The binder, a nanobody, covered a surface made mostly of loops on a copper-binding protein of the plastocyanin/azurin family from Methylosinus.

Target sequence: MALSFGPSVAAEVRIENFAFTPAHLTVKAGDTIVFVNRDQAPHSIIGAMGKEEIFHSPEQMDEDESFRVTLPRPGEVSFRCGLHSHMSGTISVIP

Starting nanobody: QVQLVESGGGLVQAGGSLRLSCAASGFAISDYVVHWYRQAPGKEREWVAAIPPDGDYTHYADSVKGRFTISRDNAKNTVYLQMNSLKPEDTAVYYCNVVLKLSDGRAEQYWGQGTQVTVSS

This is the structural model for those sequences.
């Protein structure tokens, strides 16, 4: 049986009741994070390092839809919902 | 006190149109995302449409895209749902909803009492 190397899912961030859980997380460079919308209302995920946008989900993630992102560079990532701008969080990416 | 009052529901034949209103008091709708939801008998409530504070970026459930249009009138503190090409499957109680951020950082949802829409075949 051949083993394959692929990105592992290091963390899941749930979107529920208009909040990210967890809102703050630490991952290693190269890890994959999965955002899953558990609200009936749609959400989107926009991530940035400083002023540089580094990922943008579809603009309308419906209930139970997910968005995967792989973060290859160390640094601090901020993320937010594009619809509900008060919903935000951070990812610390370590080497 | 935060209050949402829906109106404009009624009985309509398939293919017809209705416009629902959601009149808000106790907060300014210009500051918040306003949602429409609906609940058919024996079903869970489902999300229908949203209009964010910017007013120009409206979002819809797949089942209503192209038939429903959400809009707002900030001067009247009111959100509308224009429903065209109505189908029997659109029969439900329609609710408007807002999520307000409290001073302690928690989110609180507010709901109206709903307005009945019945689409006959």
């Amino acid at each position: 049986m051949a083993l394959s190397f692929g990105p592992s899912v290091a963390a899941e961030v749930r979107i529920e009741n208009f909040a990210f859980t967890p809102a703050h997380l630490t991952v290693k460079a190269g890890d994959t994070i999965v955002f899953v919308n558990r609200d009936q209302a749609p959400h989107s995920i926009i991530g940035a390092m400083g002023k540089e946008e580094i990922f943008h989900s579809p603009e309308q993630m419906d209930e139970d839809e997910s968005f995967r992102v792989t973060l290859p560079r160390p640094g601090e990532v901020s993320f937010r919902c594009g619809l509900h701008s008060h919903m935000s969080g951070t990812i610390s990416v370590i080497p | 006190q935060v209050q949402l009052v829906e109106s404009g529901g009624g009985l309509v034949q398939a293919g017809g149109s209705l416009r629902l209103s959601c009149a808000a008091s106790g907060f300014a709708i210009s500051d918040y995302v306003v949602h429409w939801y609906r609940q058919a008998p024996g079903k869970e409530r489902e999300w229908v449409a949203a209009i964010p504070p910017d007013g120009d970026y409206t979002h819809y459930a797949d089942s209503v895209k192209g038939r429903f249009t959400i809009s707002r009138d900030n001067a009247k503190n009111t959100v509308y749902l224009q429903m065209n090409s109505l189908k029997p499957e659109d029969t439900a109680v329609y609710y408007c909803n807002v999520v307000l951020k409290l001073s302690d950082g928690r989110a609180e949802q507010y709901w109206g009492q709903g307005t009945q829409v019945t689409v006959s075949s």

Residues are numbered sequentially along each chain, not by an antibody scheme, and belong to the binder unless marked as the target's. All structures and changes in binding described here were computed, not measured.

At the start, V33 and H35 of CDR1 met target H84, and H59 of CDR2 lay against target L83. In CDR3, V99 and Q109 touched target F18, and K101 touched target H86. The framework contributed too: R45 and W47 met the target's Q40–P42 loop, Y60 made a backbone hydrogen bond to target Q60, and binder D62 sat near the like-charged target D62. Each mutant was built on, and compared with, the best design so far, called the parent.

## Mutant 1: H35G, V99F, Q109I

Swapped into the parent, H35G, V99F and Q109I were predicted to impair binding severely. In the parent, H35 hydrogen-bonded to target H84, V99 rested on target F18, and Q109 touched that ring while hydrogen-bonding to target N17. Glycine and isoleucine cannot make those side-chain bonds, and phenylalanine needs more room than valine. The mutant had no reliable pose, so these were only possible causes.

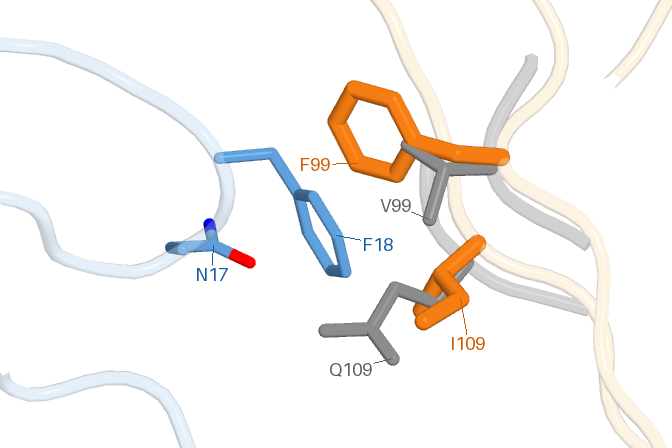
V99F and Q109I overlaid on the parent's pose near target N17 and F18, with old side chains gray, new ones orange and target residues blue. These views use one predicted model apiece and draw its polar contacts as dashes; the text counts only contacts that most of the models share.

## Mutant 2: V33M, Q109M

For the V33M and Q109M mutant, the modelled interface bound far worse. Long, flexible methionines replaced both the compact valine against target H84 and the amide bonded to target N17. Crowding or a lost hydrogen bond may have been responsible, but no dependable placement emerged to tell them apart.

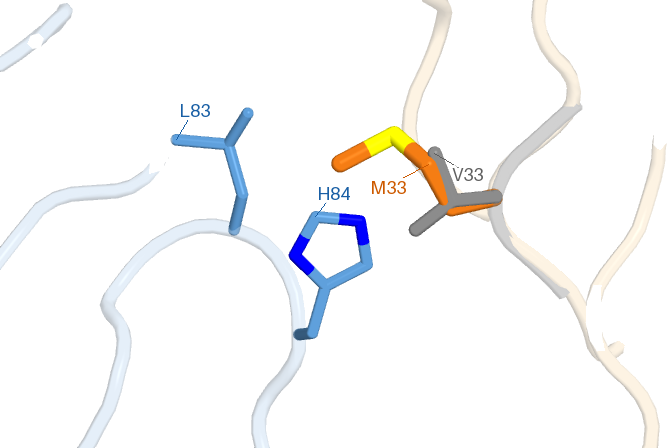
V33M overlaid on the parent's pose beside target L83 and H84.

## Mutant 3: V99E, Q109L

The predicted result for V99E with Q109L was a large loss. Glutamate brought a charge to where valine had met the nonpolar ring of target F18, and leucine removed the amide that reached target N17. Burying an unpaired charge is usually costly, though this complex was too uncertain to show whether that happened. The starting design remained the parent.

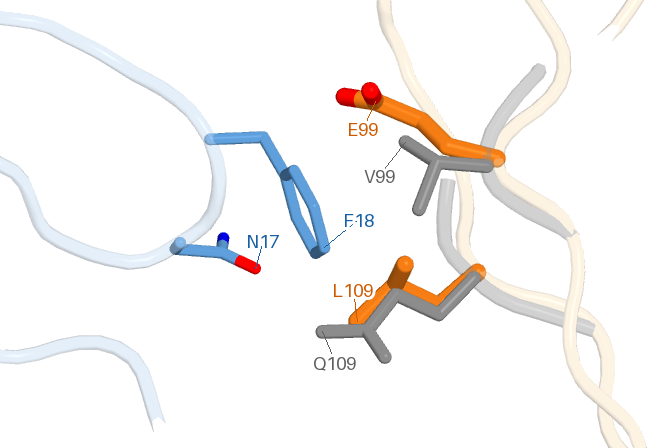
V99E and Q109L overlaid on the parent's pose near target N17 and F18.

## Mutant 4: V99P

The modelled complex suggested that V99P tightened binding relative to the parent. Proline lay against target F18 as valine had, and framework R45 gained a hydrogen bond to target Q40. Proline is compact and nonpolar, and its ring restricts the backbone, so it may have steadied CDR3 in a useful shape. The mutation was carried forward.

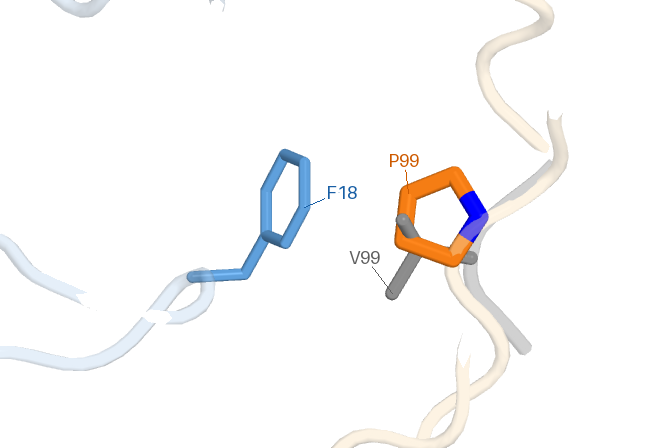
V99P beside target F18.

## Mutant 5: V33T, A107I

The mutant carrying V33T and A107I was predicted to bind far better. In this parent, V33 touched target L83 and H84. Threonine, almost the same shape, stayed against target H84 and added a hydrogen bond to the backbone of target L83. In CDR3, A107 had reached only target F18, whereas the larger isoleucine also reached target H86.

Both mutations plausibly helped, one by supplying a polar partner without extra bulk and the other by covering more surface. Their shares could not be separated, and both entered the parent.

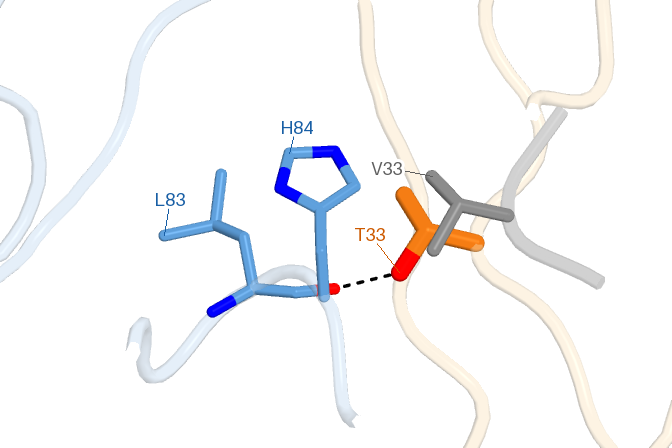
V33T beside target L83 and H84.

## Mutant 6: Y32E, P53Y, Y57K

Taken together, Y32E, P53Y and Y57K were expected to bind more tightly than the parent. Position 32 in CDR1 had no lasting contact before or after. In CDR2, P53 had only grazed target L83, while tyrosine spread across target L83, H84 and S85. Y57 had rested against target E59, and lysine formed a salt bridge with it. Wider packing and complementary charge were both reasonable explanations, but neither was isolated here. All three mutations were kept.

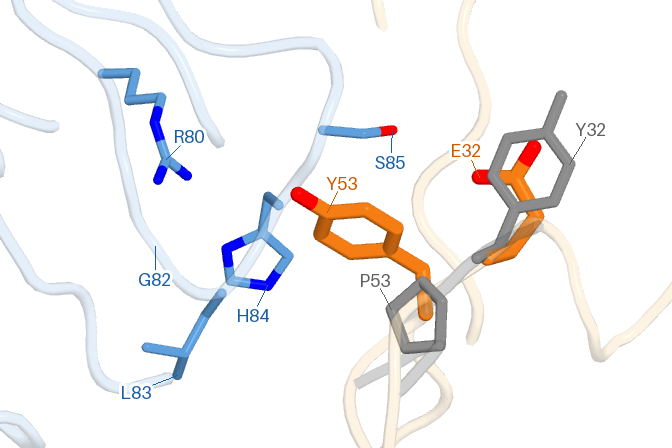
P53Y and Y32E with target R80 and G82–S85.

## Mutant 7: T33Q

Introduced into the parent, T33Q was predicted to weaken binding greatly. Glutamine touched target L83 and H84 but lacked threonine's hydrogen bond to the backbone of target L83. Y53 also lost its contacts with target L83 and H84.

As a single mutation, this showed that being polar was not enough at position 33. The longer side chain probably put its polar group in the wrong place and disturbed its neighbours. T33 stayed.

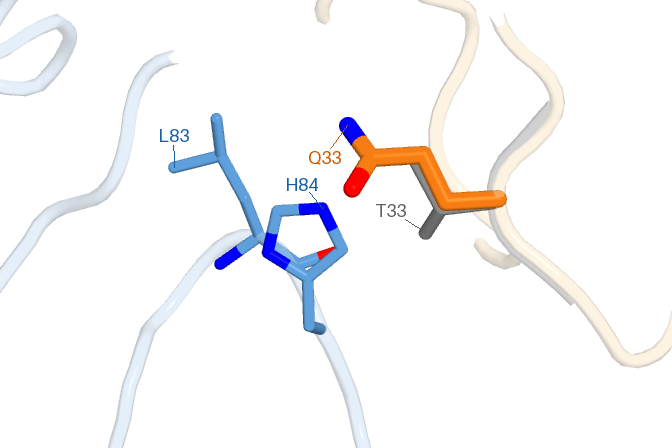
T33Q beside target L83 and H84.

## Mutant 8: I107P, Q109K

With I107P and Q109K, the computed interface bound much worse. In the parent, I107 now lay mainly against target H86, and Q109 against target F18. Proline could have bent CDR3 unfavourably, and lysine introduced a charge beside a nonpolar patch. Without a trustworthy pose, neither idea could be checked.

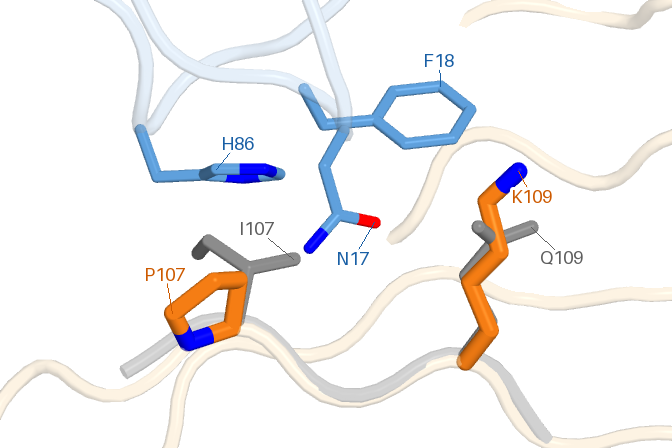
I107P and Q109K overlaid on the parent's pose near target N17, F18 and H86.

## Mutant 9: P99W, I107L, Q109I

The prediction for P99W, I107L and Q109I was a large loss. These replaced the CDR3 residues that met target F18 (P99 and Q109) and target H86 (I107), and the mutant found no convincing position on the target. Tryptophan may have been too large for proline's place. Whatever the cause, hydrophobic side chains alone did not ensure a fit to this aromatic surface.

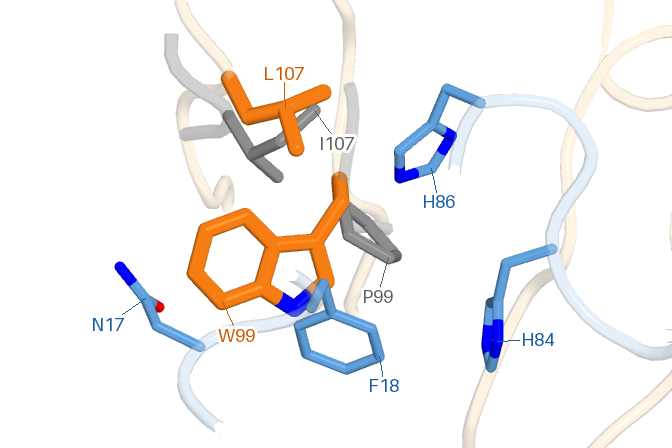
P99W and I107L overlaid on the parent's pose near target N17, F18, H84 and H86.

## Mutant 10: P99Y, K101N

Modelling suggested that P99Y with K101N loosened binding greatly. Tyrosine still touched target F18, and asparagine, like lysine before it, touched target H86. However, Q109 lost its contact with target F18. The larger ring at 99 may have displaced it, although the loss of lysine's length and charge could also have mattered.

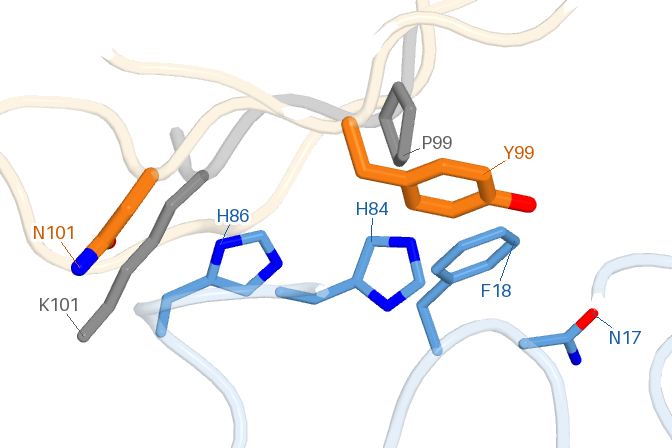
P99Y and K101N with target N17, F18, H84 and H86.

## Mutant 11: Y53M

The Y53M mutant was predicted to bind about as well as the parent. Methionine only brushed target S85, giving up tyrosine's spread over target L83–S85, and the salt bridge from K57 to target E59 disappeared too. The contacts did not explain the unchanged outcome, which suggested that neither feature was essential. The parent was retained.

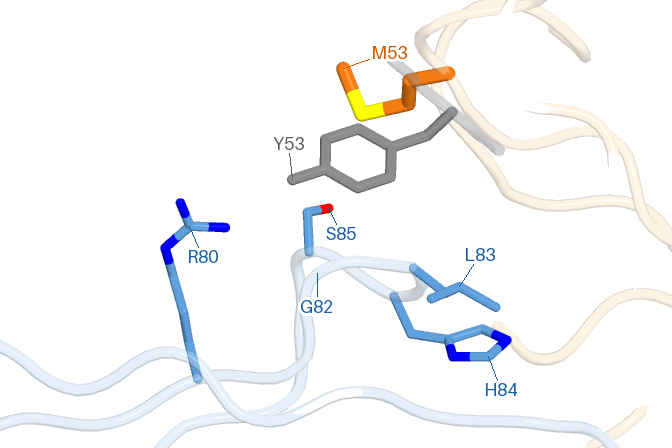
Y53M with target R80 and G82–S85.

## Mutant 12: D54N, I107T

In combination, D54N and I107T were expected to match the parent's binding. D54 in CDR2 had no stable contact, and asparagine just reached target G82. Where I107 had leaned on target H86, threonine hydrogen-bonded to it. T107 also touched target F18 and made hydrogen bonds involving the backbone with target N17 and F18.

Hydrogen bonds at an interface replace bonds to water, which may be why they brought no net gain here. Neither mutation was kept.

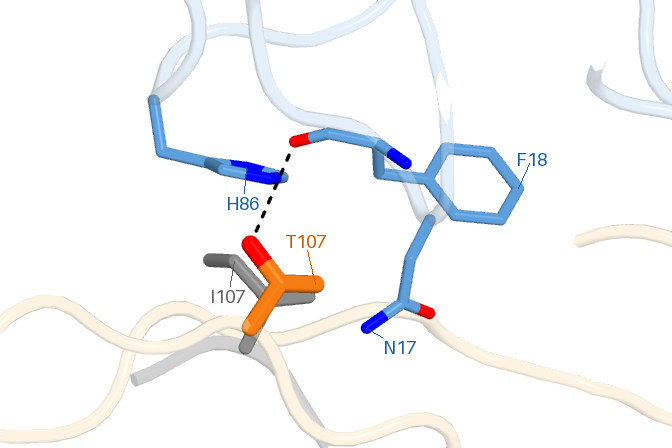
I107T beside target N17, F18 and H86.

## Mutant 13: P99T, Q109Y

Placed in the parent, P99T and Q109Y were predicted to impair binding heavily. Threonine met target H86 instead of proline's partner, target F18. Tyrosine kept glutamine's contact with target F18, lay against target N17 and hydrogen-bonded to its backbone, while P52 settled against target L83. These added contacts did not explain the loss. One possibility was that CDR3 held its shape less well without proline.

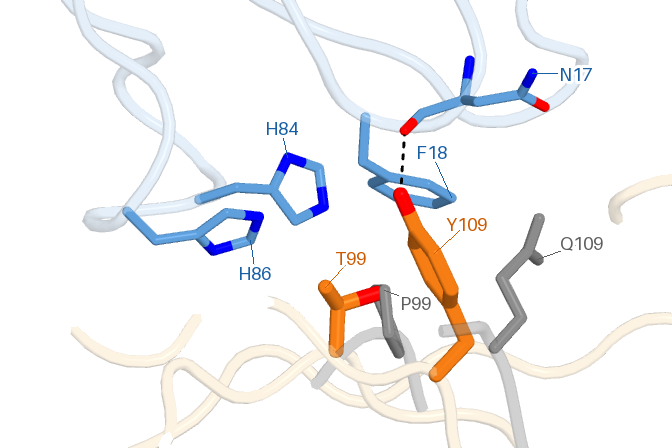
Q109Y and P99T with target N17, F18, H84 and H86.

## Mutant 14: D31F, Y53D, I107V

For the D31F, Y53D and I107V mutant, the modelled interface bound about the same. D31 in CDR1 had skimmed target S85, and phenylalanine made no persistent contact. Aspartate at 53 exchanged tyrosine's broad packing for a local hold on target S85, including hydrogen bonds to its side chain and backbone. Valine at 107 touched target F18 rather than H86. These changes may have been individually minor or may have cancelled, and none was carried forward.

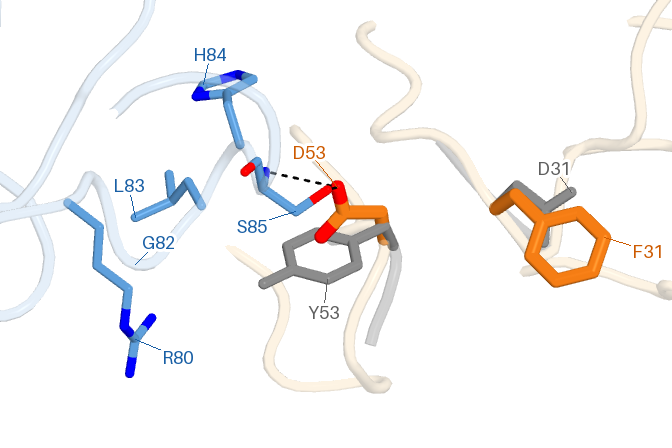
Y53D and D31F with target R80 and G82–S85.

## Mutant 15: Y53S, D54Y, I107V

The predicted result for Y53S, D54Y and I107V was no real change. Serine at 53 lost contact with the target, while tyrosine at the previously unengaged position 54 hydrogen-bonded to the backbone of target G82. V107 again met target F18 in place of H86. The tip of CDR2 appeared to tolerate quite different arrangements, and the parent stood.

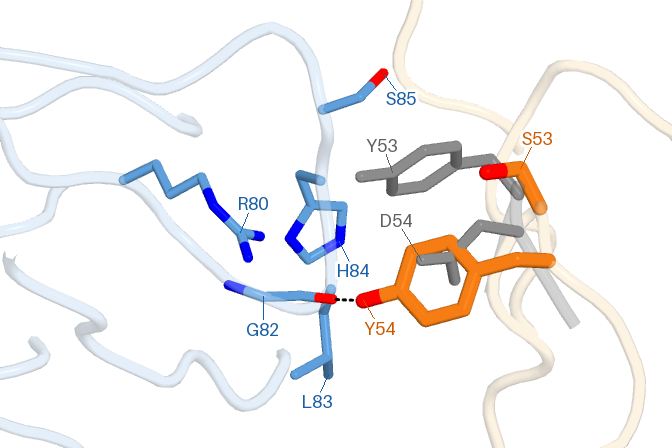
Y53S and D54Y with target R80 and G82–S85.

## Mutant 16: Y53R

The modelled complex suggested that Y53R left binding essentially unchanged. Like methionine, arginine made only glancing contact with target S85, and K57 again lost its salt bridge to target E59. This second single mutation strengthened the inference that tyrosine's packing was dispensable, and left the source of the gain in mutant 6 uncertain. Y53 was retained.

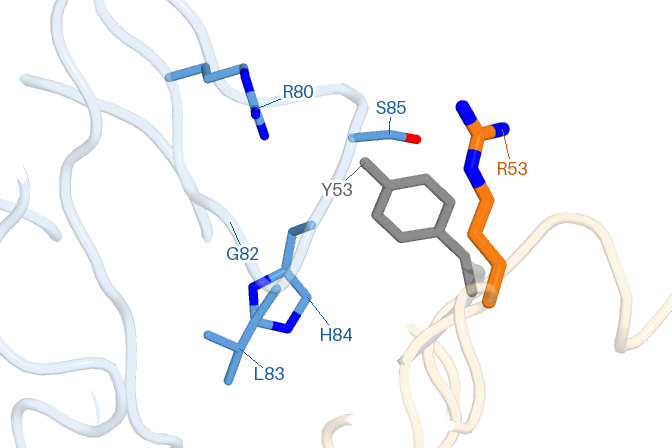
Y53R with target R80 and G82–S85.

## Mutant 17: H59W, P99D, K101P

The mutant carrying H59W, P99D and K101P was predicted to bind far worse. In the parent, H59 fitted against target E59, Q60 and L83 and hydrogen-bonded to target Q60, so tryptophan may have crowded it out of that fit. Aspartate put a charge where P99 had met target F18, and proline removed the long lysine that lay on target H86. No reliable pose was available to distinguish these effects.

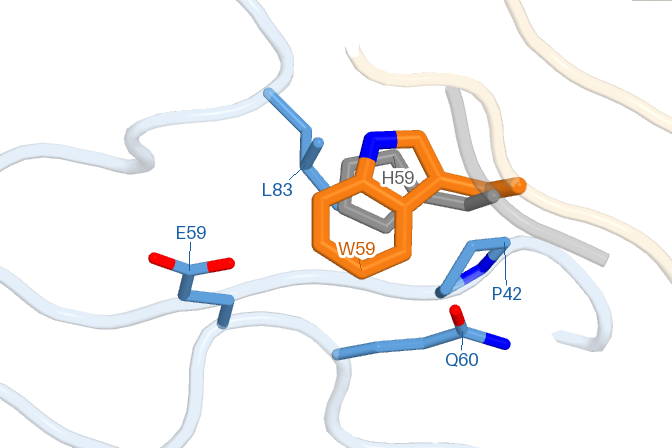
H59W overlaid on the parent's pose near target P42, E59, Q60 and L83.

## Mutant 18: P52Y

Taken alone, P52Y was expected to bind less tightly than the parent. Proline in CDR2 had scarcely reached target L83, while tyrosine rested against it, so the contacts did not account for the loss. Proline may have helped shape the loop, or the larger ring may have fitted awkwardly. P52 stayed.

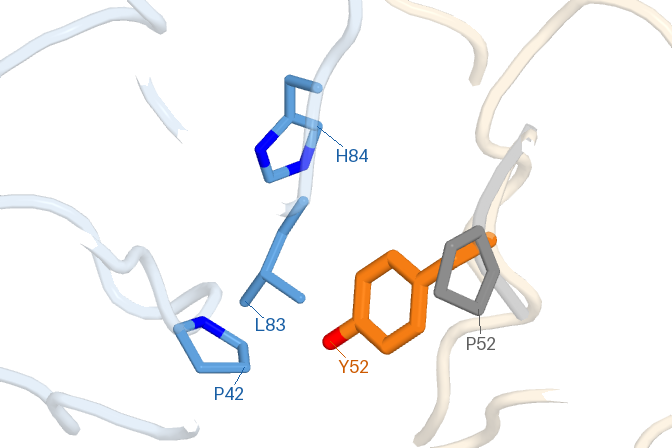
P52Y with target P42, L83 and H84.

## Mutant 19: T33H, P99L

Swapped into the parent, T33H and P99L were predicted to impair binding sharply. Histidine touched target L83 and H84 and made a backbone hydrogen bond to target S85, but threonine's bond to the backbone of target L83 was gone. Leucine kept proline's contact with target F18 and also reached target M87.

Nearby, E32 gained a hydrogen bond to target S85, and H35 met target L83 and bonded to its backbone. Farther away, R45 lost its backbone hydrogen bond to target Q40, and W47 lost contact with target Q40 and A41. The larger side chains may have tilted the nanobody, gaining local contacts at the framework's expense.

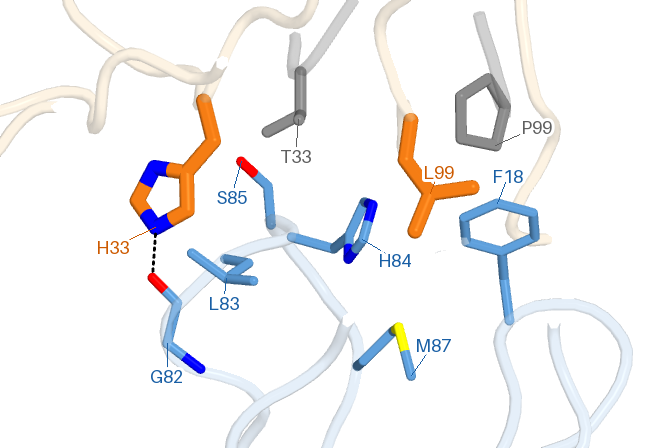
T33H and P99L with target F18, G82–S85 and M87.

## The best design and what the target wanted

The best design was mutant 6, which carried Y32E, V33T, P53Y, Y57K, V99P and A107I. It was predicted to bind far better than the starting nanobody, with a confidently modelled interface.

Final sequence: QVQLVESGGGLVQAGGSLRLSCAASGFAISDETVHWYRQAPGKEREWVAAIPYDGDKTHYADSVKGRFTISRDNAKNTVYLQMNSLKPEDTAVYYCNVPLKLSDGRIEQYWGQGTQVTVSS

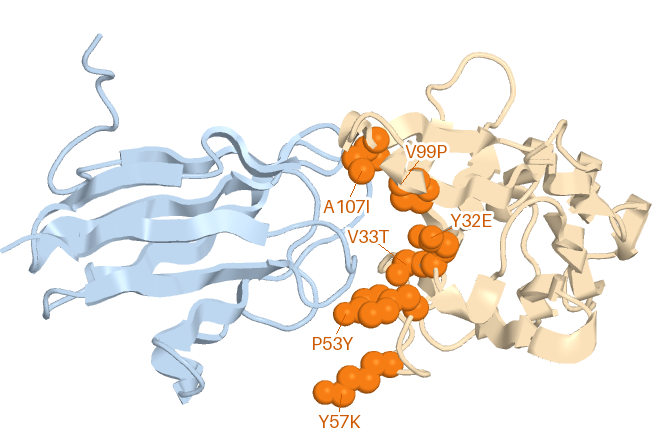
The final complex, with the target pale blue, the binder pale orange and side chains that differ from the start shown as orange spheres.

The predictions favored a close fit around target L83 and H84. Position 33 did best with a small, branched threonine that could bond to the target's backbone, supported by H35 bonding to target H84. Against target F18, they favored compact proline at 99 with glutamine at 109, while K101 and I107 covered target H86. H59 and the framework residues R45, W47 and Y60 completed the interface at the target's Q40–P42 loop and around target Q60.

Other positions were more forgiving. Position 53 accepted aromatic, aliphatic, polar and charged side chains, and 107 accepted the branched valine and threonine in the combinations tried. K57 complemented target E59, although its salt bridge could be lost without a predicted penalty.

The predictions argued against longer or bulkier side chains at 33 and against tyrosine at 52. They also disfavored every mutant with a large, charged or polar residue at 99, or a replacement at 109, though these always came with other mutations. Overall, they favored small, well-placed side chains at 33 and 99 over bulk that merely added contacts.